Minibinder mutations against a putative O-methyltransferase

The target was a putative O-methyltransferase, possibly a single domain of it: MNLKNSLRIFQWKFWMYRGLKKLLRQTKRRDNPVIKINKAVYETIYNRISPEEKTWINKIEKIRTNLNADKTPVSIVDFGAGKPDSKRSEEVMVEGITHSATIAETCKIASKPPVWALLLFKLIREFKPQTAIELGTCLGISASYQAVAQRINQQGRLITLEGSGEIAELAKKNFESLRLDNVSVITGRFNDTLPAILETNHPIDYVFIDGHHDEQATVAYFENLLPYLSPQSLLVFDDISWSKGMRKAWEKIIRDKNVKLAVDLKMVGICLISISSPQTS

The starting binder was: MEKYRRLRFSFFGITVTVNLTDEELKEIARELEKVSSSRFSRRFKIALKRGDFDAIDRLIDRLAEKVEEDPSSAPLFFLLLSLISELFD

All structures and effects described here were computed, not measured.

In the first step, Y4D/R8I/V16G/F78G was predicted to be strongly deleterious, and the starting design remained the template. The binder's Tyr4, Val16 and Phe78 had rested against target Lys257, Leu261 and Met16/Gly19, respectively, while its Arg8 formed a salt bridge with target Glu251. The variant could not be placed reliably. Glycine removes side-chain packing and tends to destabilize strands and helices, which may have contributed.

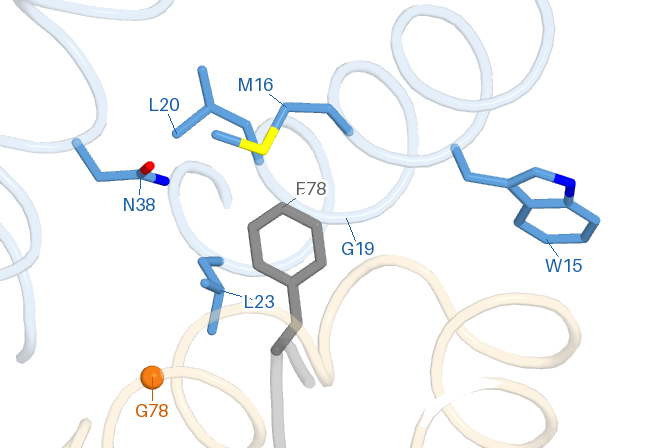
F78G, laid onto the earlier pose near target Trp15, Met16 and Gly19, with the old side chain gray, the new one orange and target residues blue. Here and below, any dashes link polar atoms that lie close in one sampled model; the text counts only contacts that most of the models share.

F12M/T15Y/V16M/S85K was predicted to be deleterious. Binder Phe12 had lain against target Arg8, Ile9 and Trp12, and binder Ser85 had hydrogen-bonded to target Asn32. The binder's Thr15 and Val16, beside target Asp264 and Leu261, were both β-branched residues, which suit strands. With no dependable pose, the costly mutation could not be identified.

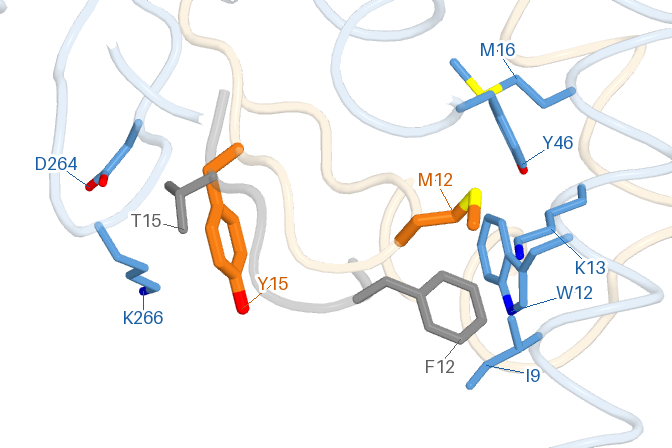
F12M and T15Y with target Ile9, Trp12 and Asp264.

The prediction for V18D/N19V was strongly deleterious. Binder Val18 had packed against target Leu261, and binder Asn19 had hydrogen-bonded to the backbone of target Ile254, Val259 and Lys260. The new pose was uncertain, but the pair plausibly put a charge on a hydrophobic surface while removing a polar side chain that could reach the target backbone.

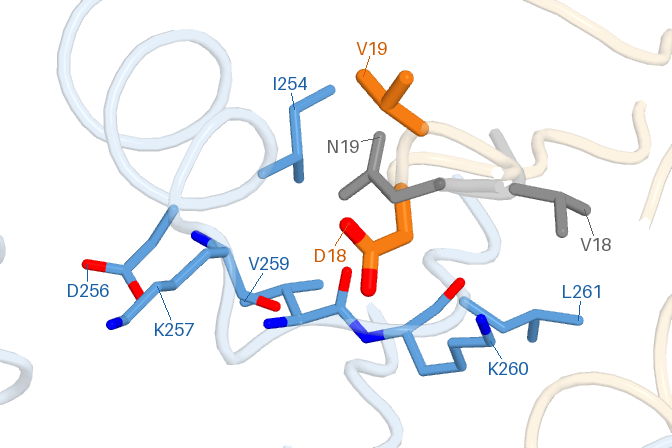
V18D and N19V, laid onto the earlier pose near target Val259, Lys260 and Leu261.

F11A/F12W/E24Y/E69K was predicted to be deleterious. Binder Phe11 and Phe12 had both contacted target Trp12, binder Glu24 had paired with target Lys260, and binder Glu69 had only grazed the target. No trustworthy pose emerged, though the loss of a ring and an acidic partner may have mattered.

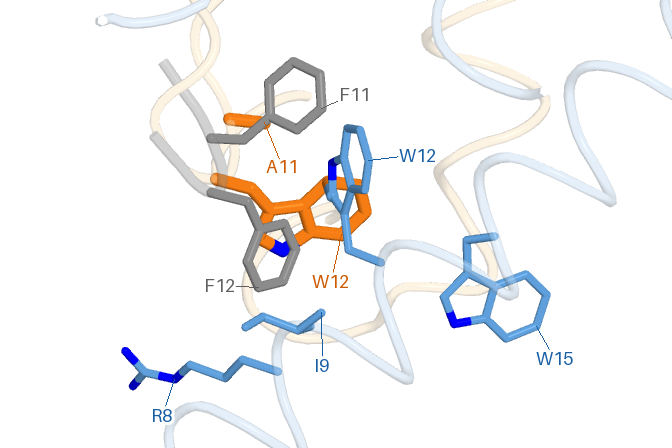
F11A and F12W with target Arg8, Ile9, Trp12 and Trp15.

N19K/S72D was predicted to be neutral and was not carried forward. Binder Lys19 kept the main-chain hydrogen bonds to target Lys260 and bonded to the backbone of target Lys257 instead of Ile254 and Val259. Binder Asp72 formed a salt bridge with target Arg18, where serine had made little contact. Position 19 thus appeared to tolerate another hydrogen-bond donor.

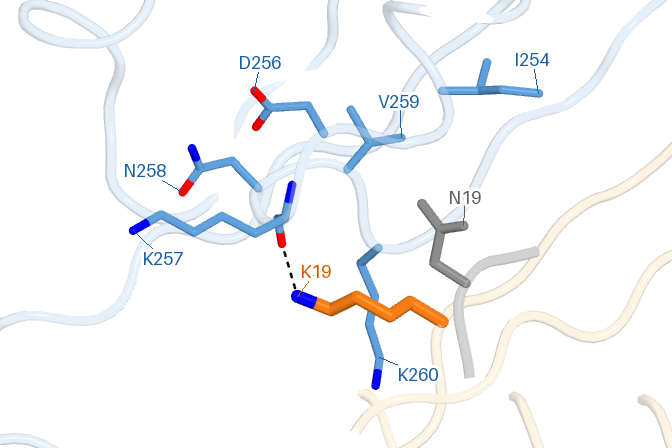
N19K with target Ile254, Lys257, Val259 and Lys260.

For F78W/E86K, the predicted effect was strongly beneficial, and this variant became the template. Binder Trp78 retained phenylalanine's contacts with target Met16 and Gly19, reached Leu20 and Leu23, and hydrogen-bonded to the backbone of target Trp15. Binder Lys86 gave up glutamate's salt bridge with target Arg29 and found no lasting partner. The larger indole, with its NH donor, probably suited this face of the target helix, although neither mutation was tested alone.

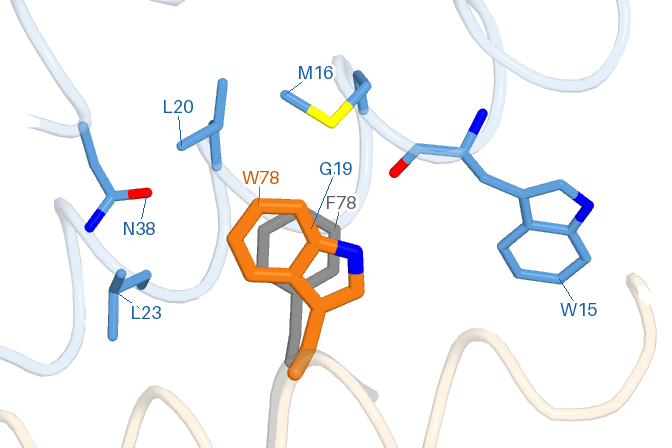
F78W with target Trp15, Met16, Gly19, Leu20 and Leu23.

F12K/E24R was predicted to be strongly deleterious. Binder Lys12 still touched target Trp12 but lost phenylalanine's contact with target Arg8, and binder Arg24 lost the salt bridge to target Lys260. Both mutations brought positive charge toward basic parts of the target, a likely mismatch.

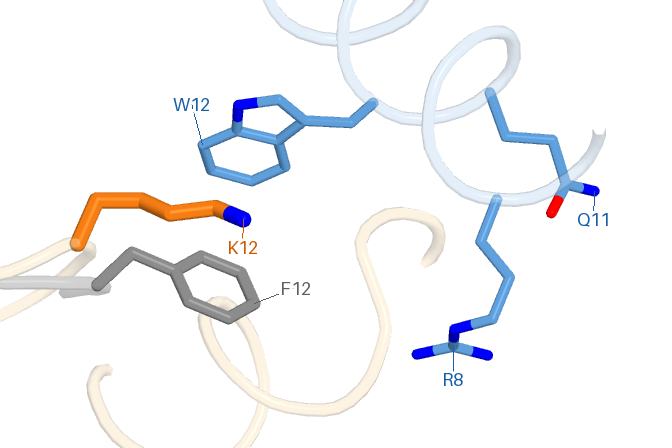
F12K with target Arg8, Gln11 and Trp12.

The next step, F12M/I14L/N19W/I84F, was predicted to be strongly deleterious. In the template, binder Phe12 and Ile14 shared target Trp12, Ile14 also met target Leu265, binder Asn19 bonded to the target backbone, and binder Ile84 only brushed target Val34 and Leu261. The pose was unreliable, so crowding by the new rings at 19 and 84 remained a conjecture.

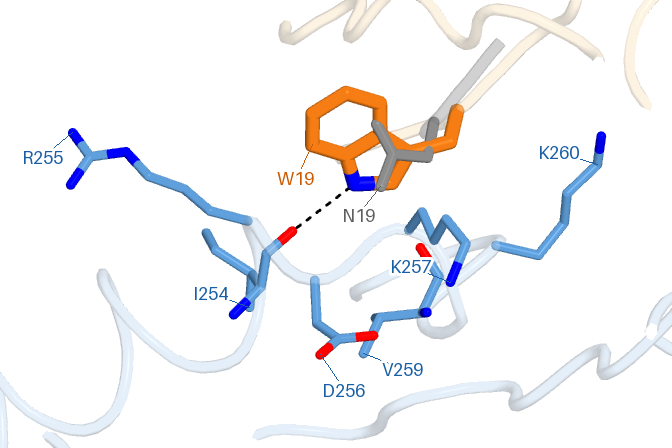
N19W with target Asp256, Val259 and Lys260.

V18F/I84W was predicted to be strongly deleterious. Binder Phe18 contacted target Leu261 just as valine had, and binder Trp84 made no persistent target contact. The contacts explained little of the loss; two bulky rings may have disturbed the binder's own packing.

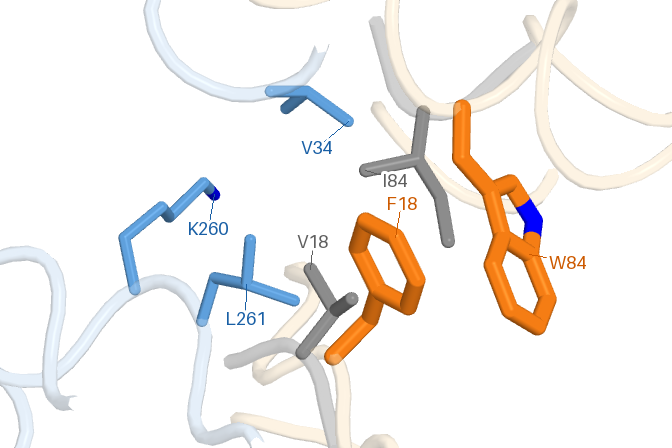
V18F and I84W with target Val34, Lys260 and Leu261.

I14V/A74S/P75D/S85A was predicted to be beneficial and became the new template. Binder Val14 kept isoleucine's contacts with target Trp12 and Leu265, and binder Ala85 kept serine's with Asn32 and Val34. Binder Ser74 touched target Trp15 less than alanine had, but binder Phe12 and Val67 now packed against it. Binder Asp75 gained a salt bridge with target Lys22, and removing proline may have eased the helix. The benefit could not be assigned to any one mutation.

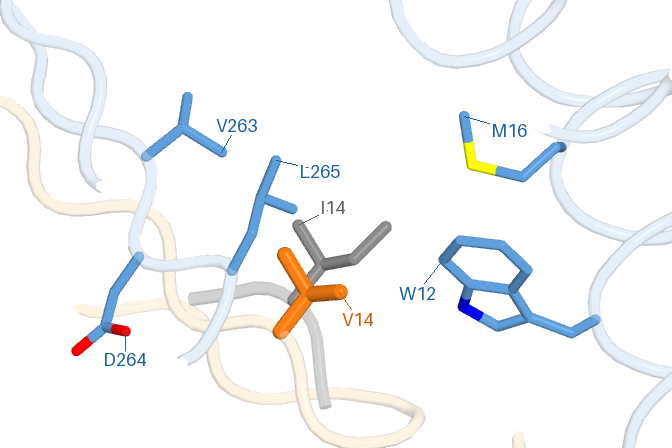
I14V with target Trp12, Val263 and Leu265.

A strongly deleterious effect was predicted for F11L/V16D/T17W/D89T. Binder Asp16 paired with target Lys13 but lost valine's contact with Leu261, and the main-chain bond between binder Thr15 and target Asp264 disappeared. Binder Leu11 shifted from target Trp15 to Trp12, binder Trp17 added contact with target Ile254, and binder Thr89 lost its hydrogen bond to target Asn32. A charge on the strand's hydrophobic face may have loosened the pairing.

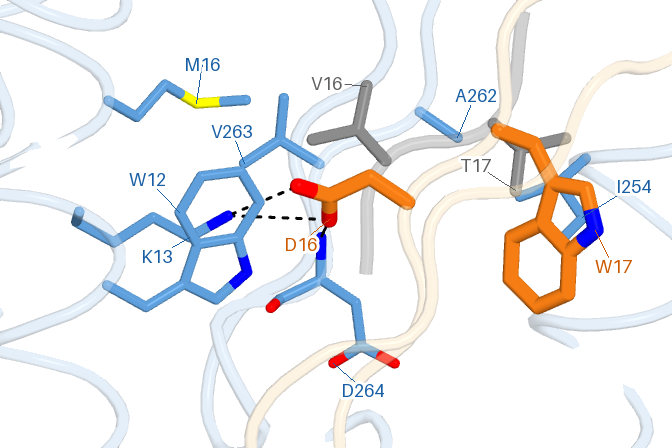
V16D and T17W with target Lys13, Ile254, Ala262 and Val263.

Y4A/T17N/F77Y/S82T was predicted to be deleterious. Binder Ala4 no longer reached target Lys257, and nearby binder Arg6 lost hold of target Arg255. The binder's Asn17, Tyr77 and Thr82 preserved their contacts with target Ala262, Trp15 and Gln26, respectively. Losing Tyr4 was therefore a plausible cause, though asparagine also suits a strand less than threonine.

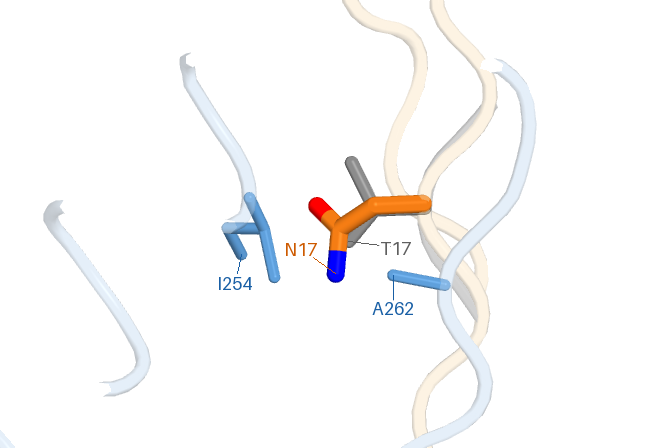
T17N with target Ile254 and Ala262.

The prediction for Y4E/F12H was deleterious. Binder Glu4 made no stable contact with target Lys257 despite its complementary charge. Binder His12 only skimmed target Trp12, whereas phenylalanine had packed against both Trp12 and Trp15. Either site may have needed the broader nonpolar surface of its original ring.

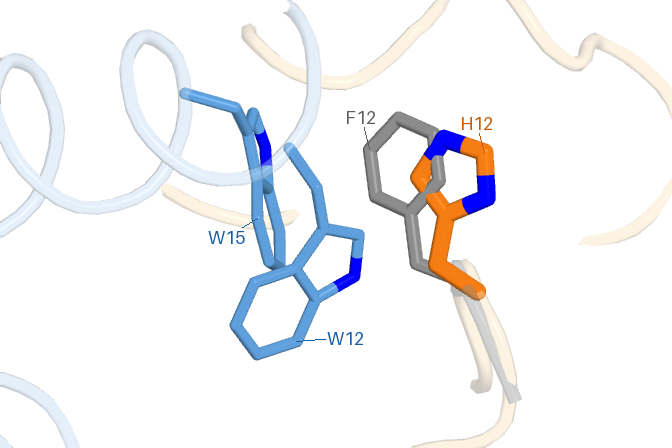
F12H with target Trp12 and Trp15.

S72D/D75T was predicted to be neutral, leaving the template unchanged. Binder Asp72 again formed a salt bridge with target Arg18, while binder Thr75 lost the one with target Lys22. The changes may have cancelled, or these charge pairs may have counted for little.

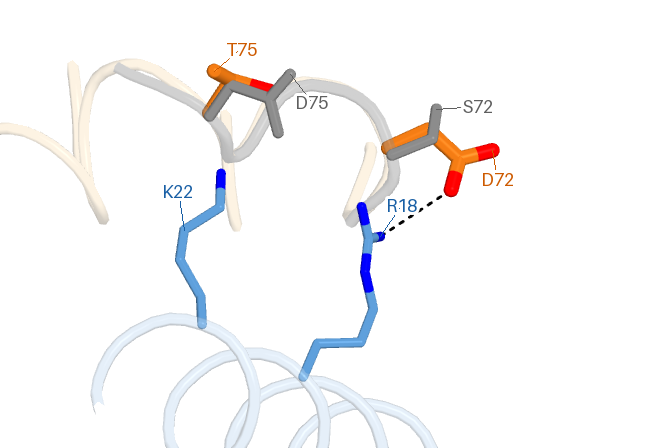
S72D and D75T with target Arg18 and Lys22.

V14E/D89N was predicted to be deleterious. Binder Glu14 kept contact with target Leu265 but lost Trp12, and binder Val67 and Phe77 came away from target Trp15. Binder Asn89 retained its contacts with target Arg29 and Asn32 and added a hydrogen bond to the backbone of target Thr27. The charge at the hydrophobic position 14 seemed the likelier liability.

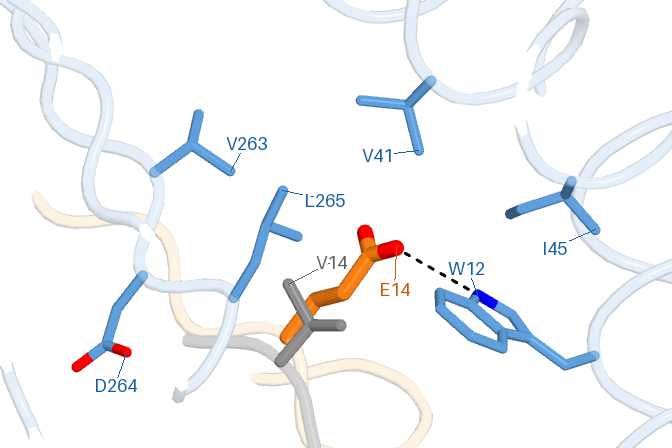
V14E with target Trp12, Val263 and Leu265.

The best design carried I14V/A74S/P75D/F78W/S85A/E86K, together predicted to be strongly beneficial relative to the start: MEKYRRLRFSFFGVTVTVNLTDEELKEIARELEKVSSSRFSRRFKIALKRGDFDAIDRLIDRLAEKVEEDPSSSDLFWLLLSLIAKLFD

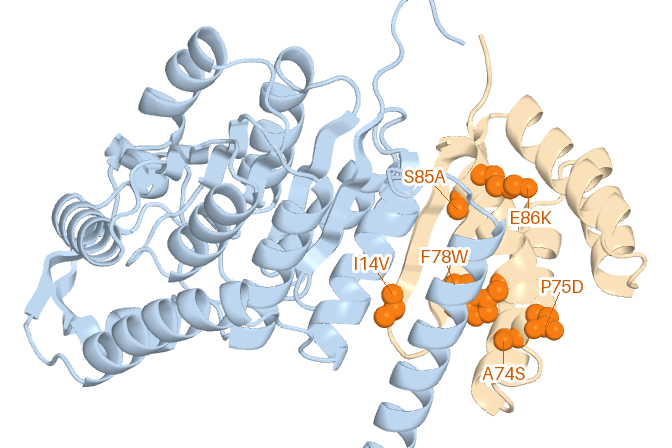
The final complex, with the target pale blue, the binder pale orange and side chains that differ from the start as orange spheres.

Overall, the predictions favored a binder strand that paired with target Lys260, Ala262 and Asp264 through the backbone at positions 19, 17 and 15. They favored compact, β-branched hydrophobic residues at binder positions 14, 16 and 18, facing target Leu265, Val263 and Leu261, and asparagine or lysine at 19. Aromatic residues carried much of the remaining interface: binder Phe11, Phe12 and Phe77 around target Trp12 and Trp15, Trp78 along the helix from target Trp15 to Leu23, Phe88 against target Val34 and Leu272, and Tyr4 on target Lys257. Binder Glu24 complemented target Lys260, whereas an acid at 72 brought no net gain. Although mutations were only tested in groups, the predictions argued against replacing binder Tyr4, Phe12 or Glu24, putting acids at 14, 16 or 18, and adding bulky rings at 18, 19 or 84.